Q: How does an antibody grip a site that mixes greasy helical side chains with charged lysines and loops? The target is a DUF4878 domain-containing protein from Parasphingopyxis.

Target sequence: MKSLFKFFAPVLFAVAAACSGGGGGGPGDVVEDFNMALAEGDVDAAIEHIQPSQRDAVRPKLEMVAPMAASQLEAQGGIDSIEVTNEEISEDGNTATVSYTVTFGNGETSEDQDTLTMVDGTWYVGMEG

Starting antibody Fv: VH: DVQLQESGPGLVKPSQSLSLTCTVTGYLDFGADYSNWIRQFPGNKLEWMGYIRNTGITSYNPSLKSRISITRDTSKNQFFLQLNSVTTEDTATYYCAIDEFGLEYWGQGTLVTVSA VL: DIVLTQSPTIMSVSPGEKVTLTCSASSSIKSYQLYWYQQKPGSSPKVWIYSTSILASGVPARFSGSGSGTSYSLTISSMEAEDAASYFCLQGSQTTATFGGGTKLELK

Predicted complex (target, then binder):
Amino acid sequence: MKSLFKFFAPVLFAVAAACSGGGGGGPGDVVEDFNMALAEGDVDAAIEHIQPSQRDAVRPKLEMVAPMAASQLEAQGGIDSIEVTNEEISEDGNTATVSYTVTFGNGETSEDQDTLTMVDGTWYVGMEG
Amino acid sequence: DVQLQESGPGLVKPSQSLSLTCTVTGYLDFGADYSNWIRQFPGNKLEWMGYIRNTGITSYNPSLKSRISITRDTSKNQFFLQLNSVTTEDTATYYCAIDEFGLEYWGQGTLVTVSA
Amino acid sequence: DIVLTQSPTIMSVSPGEKVTLTCSASSSIKSYQLYWYQQKPGSSPKVWIYSTSILASGVPARFSGSGSGTSYSLTISSMEAEDAASYFCLQGSQTTATFGGGTKLELK
């Protein structure tokens, strides 16, 4: 069984190469913002990365996962870095897969992937059903 | 609501392959990415067998890794178990399950008997 | 591989009594890795406690979980008839999961 919650690639790779203040629109950016919000326990910020039609069903799940995420991060020494290793957008432009590596403060690493869906010009975490 | 249903043959002969289908109905609101097979032996012990992610990445119990394959068909909301070279010790109730944060959704289970 | 040991295999408890079910790991694990499942006859397992101490939705407040390192427990403050079931611990890692052998909790 994988980790209880997803760690995301830092927008930092896409945005910090930019040190230029990348816009929060690409799939990698969304993955980082979502997982950073969960890591901070900020469910109000995290839910903004979920499609509006899904938010009522998803919010209770985020509220449950946030303390699990906090406990796991504390045990691993926090997040040292997240690196996006691949960003693949489907041919129709409507789905994306983001691959990333998380390095924790204790030196452990985790590799993971998140999937995203484009809705009305905005990327959201998760797949439509 | 999310609903899972196992299907497949209830009787398999030794040395053959066990094949099961899990059919998932309902909408998954949040990256419920891990589709699992778990079995329960006579005597009630549970064994996690493996998972497949919506990306196709798999992970298997090391005790089964030479015999197990888990695959999926996203067009039909199904995922599959194949266990090769079965023996009578593979007789168990087989469950499919989805892990969001800790194996929340389970099928009702299907008994597979391995017998000559 | 982590081995989770639950003893005894069967425990009989009178109504109203405190119940403590234990789960021992063969080596130290993180508390966020440890889960509990309840199973009644004829039904599939249900997640009962996440990450050592977080109760699943609908679990009565008389249940609690605790532990660290190699020693984990599920506690029922006052046994009710509906609590009679089998209870399994599970340890989950990034790539694998391991169940304990289970304890069948019976009403005396």

A: It has to cover nonpolar surface without leaving buried charges unpaired. All structures and outcomes here are computed, not measured, so real binding may differ. Numbering runs sequentially along each chain, not by an antibody scheme, and each mutant is built on and compared with the incumbent, the best design so far.

Q: What happens with heavy-chain Y51G plus light-chain Y50I?

A: The mutant is inferior by the score. Light-chain Y50 rests against target M64 and M68, while heavy-chain Y51 has no consistent contact. The mutant cannot be placed reliably; lost ring packing on methionine is plausible, but either change could be responsible.

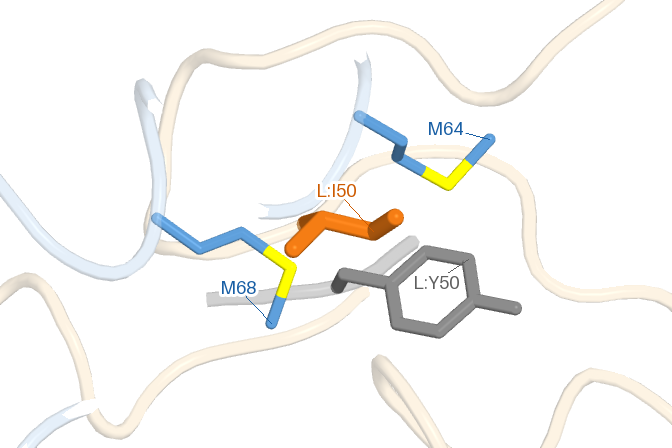
Light-chain Y50I, with the old side chain gray, the new one orange, and target M64 and M68 blue. The close-ups each come from a single predicted structure, whose polar contacts are dashed; only those that persist from model to model count as bonds in the text.

Q: And heavy-chain G31Y?

A: By the score, it is inferior. The glycine grazes target K6, and the tyrosine's position is uncertain. There may be too little room for a ring.

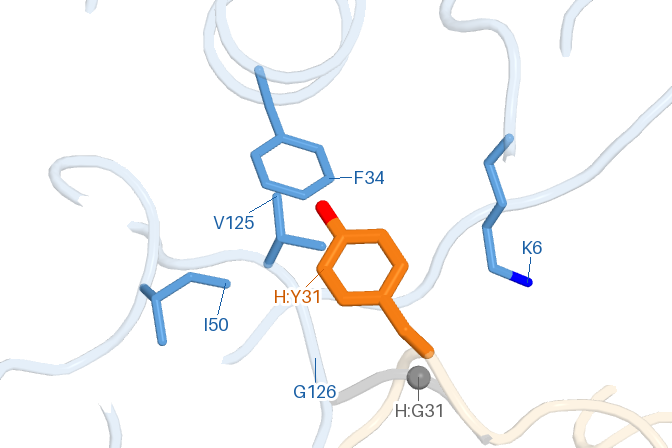
Heavy-chain G31Y, overlaid on the earlier pose, near target K6, F34 and I50.

Q: What about heavy-chain Y27S?

A: It is superior by the score and becomes the incumbent. The tyrosine only brushes target G129, and serine has no regular partner, so the benefit looks indirect. Heavy-chain F30 gains packing on target K61. Heavy-chain R53 hydrogen-bonds to the target's E111 backbone and escapes the like charge of K6, although heavy-chain D33 loses its salt bridge to that lysine.

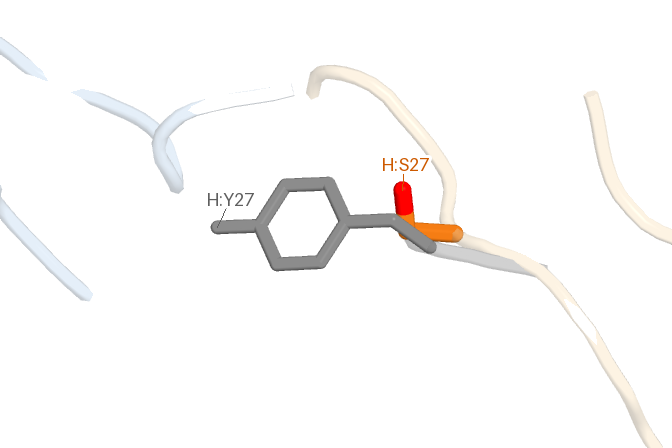
Heavy-chain Y27S, with the old binder overlaid on the new pose and no target residue close enough to draw.

Q: How does heavy-chain F101E fare?

A: It is far inferior by the score. The phenylalanine lies against target K61, M64 and V65, and glutamate leaves no dependable pose. Despite the lysine, this patch seems to prefer a ring to a carboxylate, which is costly to bury.

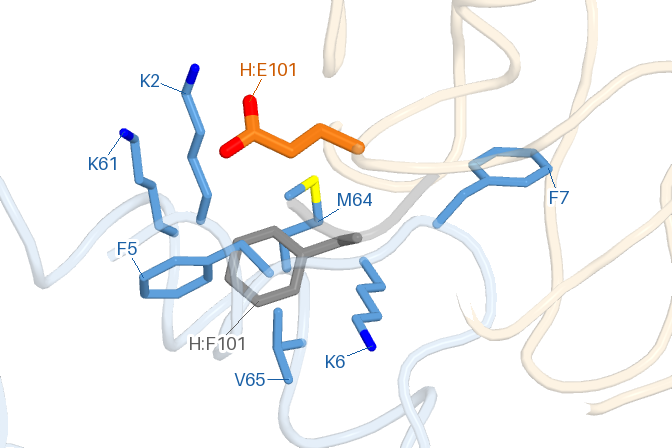
Heavy-chain F101E with target K61, M64 and V65.

Q: Suppose heavy-chain E100N comes with light-chain Q94D?

A: The score rates that far inferior. Heavy-chain E100 forms a salt bridge with target K61, and light-chain Q94 leans on target K2. Neutral asparagine cannot keep the bridge, but with paired changes and an unresolved pose, the cause stays open.

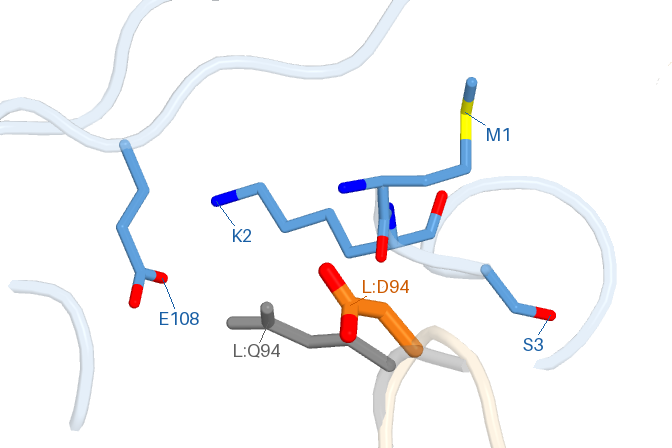
Light-chain Q94D, overlaid on the earlier pose, near target M1, K2 and E108.

Q: And heavy-chain F30W with heavy-chain E100D?

A: This pair is also far inferior by the score. Heavy-chain F30 nestles among target F34, I50, V58, K61 and L62. Tryptophan may crowd that pocket, or the shorter aspartate may struggle to reach target K61; no trustworthy pose settles it.

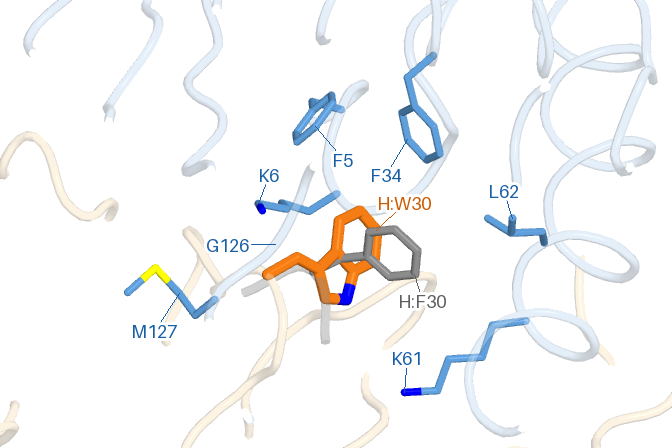
Heavy-chain F30W, overlaid on the earlier pose, near target F34, K61 and L62.

Q: What comes of heavy-chain F101P plus light-chain Y35F?

A: A far inferior mutant by the score, with no settled placement. Proline removes the aromatic ring from target K61, M64 and V65 and constrains the loop. Light-chain Y35 only skims target F7 and M68, though its hydroxyl could matter too.

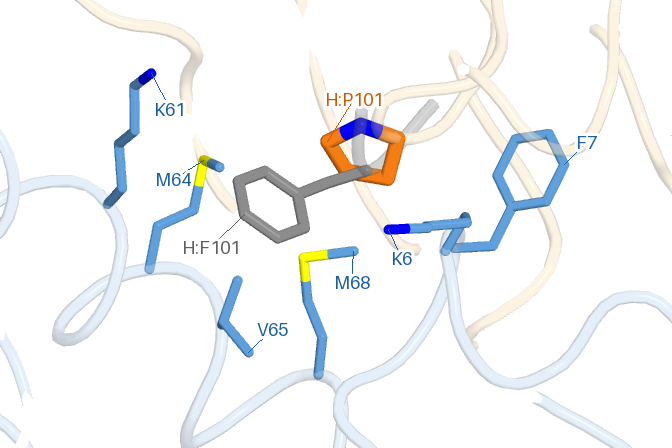
Heavy-chain F101P, overlaid on the earlier pose, near target K61, M64 and V65.

Q: How about light-chain Y32R and Y50F together?

A: They are inferior by a wide margin on the score, and the pose is uncertain. Light-chain Y32 covers target S71, Q72 and A75, where flexible, charged arginine may fit poorly. Light-chain Y50F keeps the ring that meets target M64 and M68 but drops its hydroxyl. The effects cannot be separated.

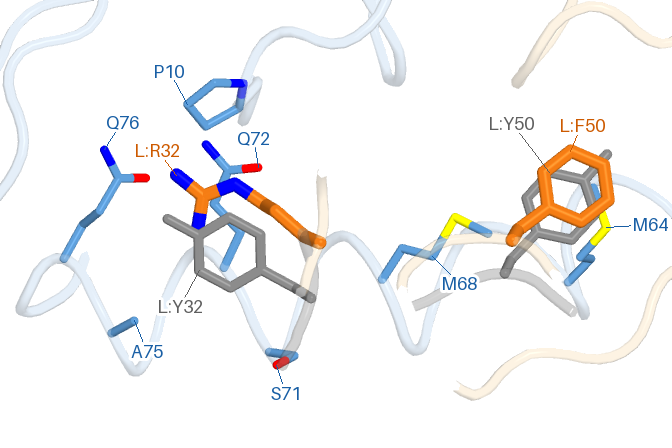
Light-chain Y32R and Y50F with target M64, M68, Q72 and A75.

Q: And light-chain Y32I alone?

A: It is far inferior by the score and has no reliable placement. Hydrophobicity alone seems insufficient: a flat tyrosine probably covers the target helix at Q72 and A75 better than a short, branched side chain.

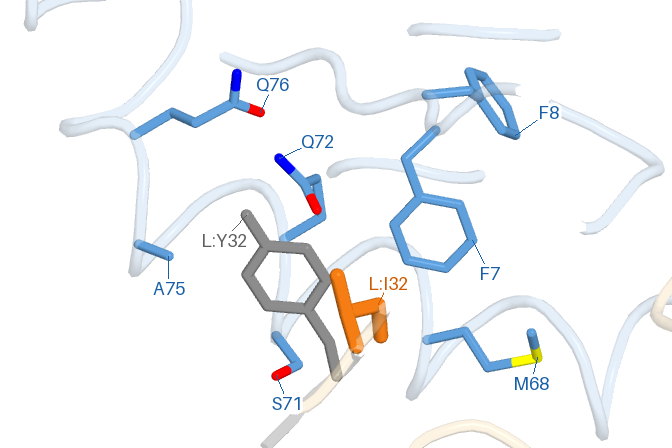
Light-chain Y32I with target S71, Q72 and A75.

Q: What do light-chain I54F and A97S do?

A: The mutant is superior by the score, and both changes carry forward. Phenylalanine keeps isoleucine's contacts with target P67 and M68 and adds S71. Serine reaches target M1, where alanine has no stable contact. The pose shifts, and light-chain Y32 leaves target S71. Either change could supply the gain.

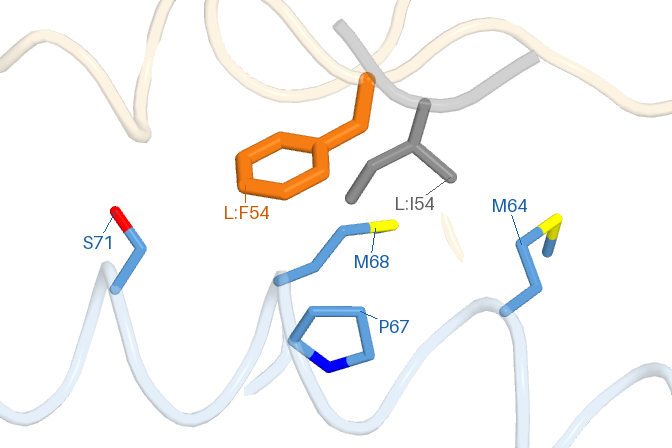
Light-chain I54F with target P67, M68 and S71.

Q: What of heavy-chain D29I and D99E?

A: Superior by the score, this becomes the incumbent. Isoleucine keeps aspartate's packing on target V58 and loses its salt bridge to K61, while its backbone hydrogen-bonds to that of target M127. Heavy-chain D99E trades a hydrogen bond to the target's K2 backbone for glancing contacts with M1, K2, L4 and F5.

As the pose shifts, heavy-chain F30 reaches target V125, heavy-chain F101 exchanges target M64 for F34, and heavy-chain N54 bonds to the target's Q113 backbone. Better nonpolar packing and backbone pairing may outweigh the losses, but neither change earns sole credit.

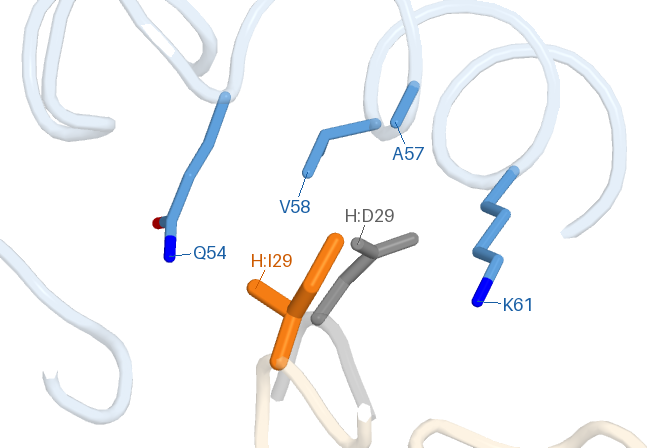
Heavy-chain D29I with target Q54, V58 and K61.

Q: Where does light-chain Y32G land?

A: Far inferior by the score. Tyrosine lies along target Q72, A75 and Q76, whereas glycine holds no lasting contact. The pose moves and heavy-chain F101 loses target K61, suggesting that the tyrosine helps seat the whole antibody.

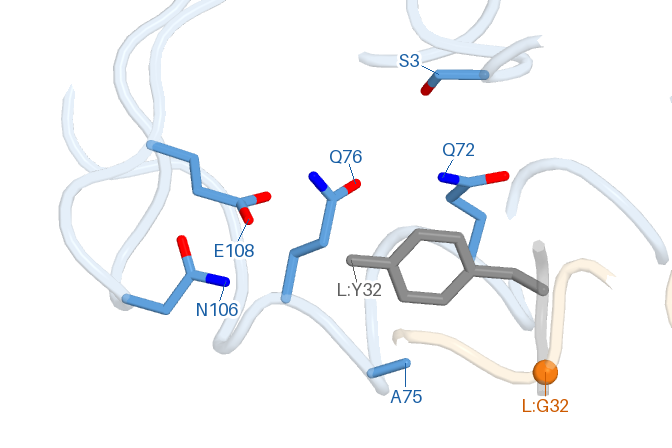
Light-chain Y32G with target Q72, A75 and Q76.

Q: And heavy-chain I29Y with light-chain F54N?

A: By the score, that is far inferior. The tyrosine meets target G126, giving up V58 and the M127 bond. Asparagine hydrogen-bonds to target S71 but abandons P67 and M68. The shifted pose adds some contacts, yet heavy-chain F30 loses target I50, V58 and V125. Lost nonpolar packing on either chain could explain it.

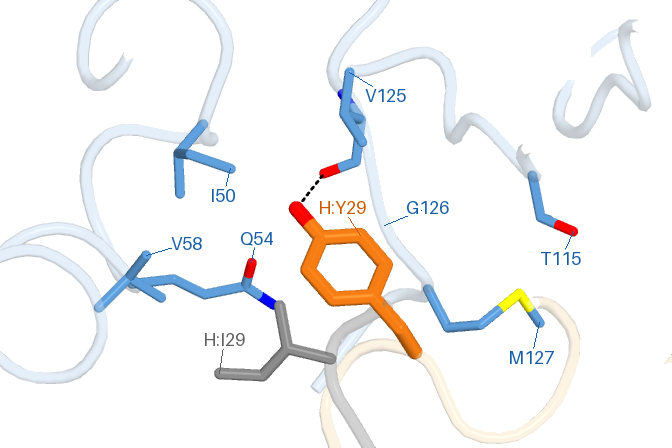
Heavy-chain I29Y with target V58, G126 and M127.

Q: How does light-chain Q94S compare?

A: It is about level by the score, so the incumbent stays. Glutamine touches target L4 and hydrogen-bonds to the T109 backbone; serine merely brushes target K2 and S3. Heavy-chain W48 also loses target M1. These contacts appear dispensable.

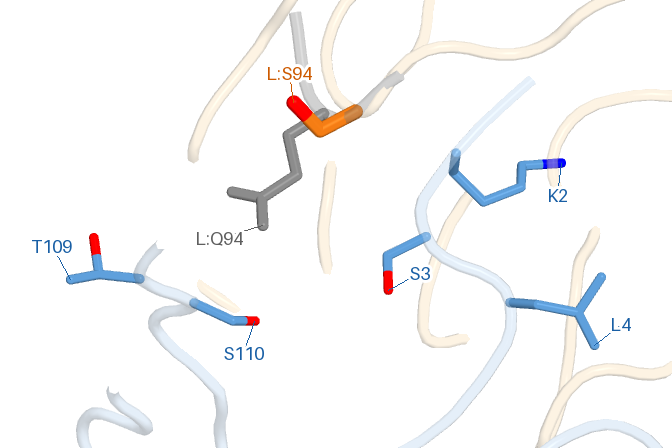
Light-chain Q94S with target K2, S3, L4 and T109.

Q: What about heavy-chain F101Y plus light-chain Q94E?

A: The score is essentially unchanged, and neither is kept. Tyrosine retains target F34 and L38, swaps K61, L62 and V65 for F7 and D114, and hydrogen-bonds to N35 and D114. Glutamate loses target L4 and T109 and only grazes K2. A hydroxyl on the ring seems tolerable given polar partners, though the changes might offset each other.

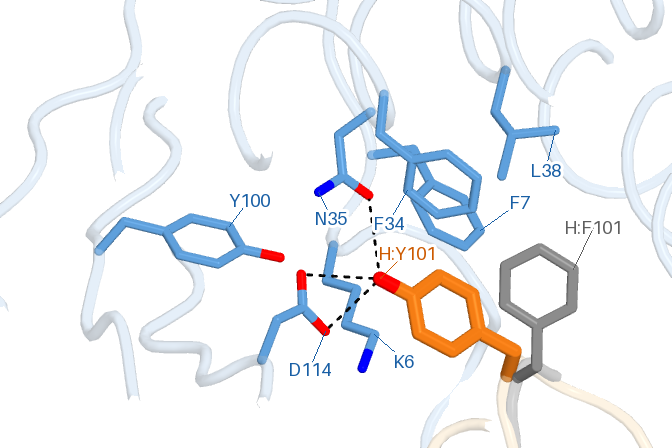
Heavy-chain F101Y with target F34, N35, L38 and D114.

Q: And light-chain F54I with light-chain Q94S?

A: That combination is far inferior by the score. Isoleucine keeps target P67 and M68 but loses S71, and serine lets go of target L4 and T109. Since light-chain Q94S alone is neutral, losing the ring is the likelier cause.

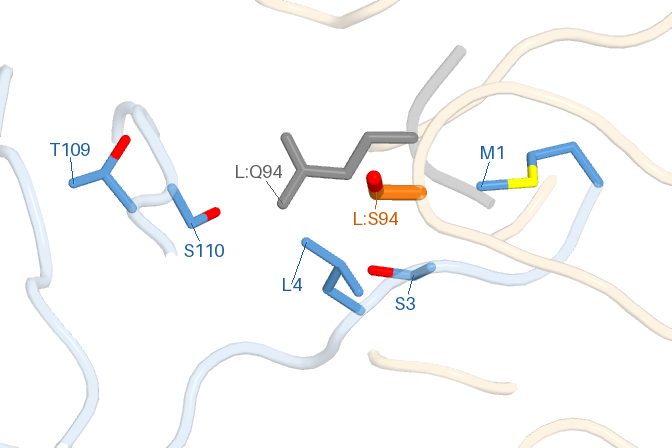
Light-chain Q94S with target S3, L4 and T109.

Q: Which design stands best overall?

A: The one carrying heavy-chain Y27S, D29I and D99E with light-chain I54F and A97S. It is far superior to the start by the score, and its interface is predicted with confidence.

Its sequence: VH: DVQLQESGPGLVKPSQSLSLTCTVTGSLIFGADYSNWIRQFPGNKLEWMGYIRNTGITSYNPSLKSRISITRDTSKNQFFLQLNSVTTEDTATYYCAIEEFGLEYWGQGTLVTVSA VL: DIVLTQSPTIMSVSPGEKVTLTCSASSSIKSYQLYWYQQKPGSSPKVWIYSTSFLASGVPARFSGSGSGTSYSLTISSMEAEDAASYFCLQGSQTTSTFGGGTKLELK

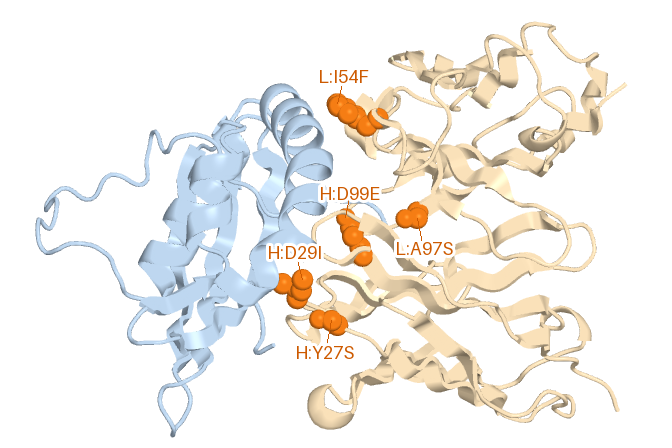
The final complex, target pale blue and binder pale orange, with side chains that differ from the start as orange spheres.

Q: So what does this target want from a binder?

A: The predictions favor aromatic rings against its helices: heavy-chain F30 among target F34, I50, V58 and V125; heavy-chain F101, or perhaps tyrosine, by target F34 and L38; light-chain Y32 along target Q72, A75 and Q76; and light-chain Y50 and F54 over target M64, P67 and M68. Around them, the best model has heavy-chain I29 on target V58, and salt bridges from heavy-chain E100 and R53 to target K61 and D112, respectively. Light-chain position 94 tolerates serine.

They disfavor glutamate at heavy-chain 101, tyrosine's bulk at heavy-chain 31, and losing the ring at light-chain 32 or, probably, 54.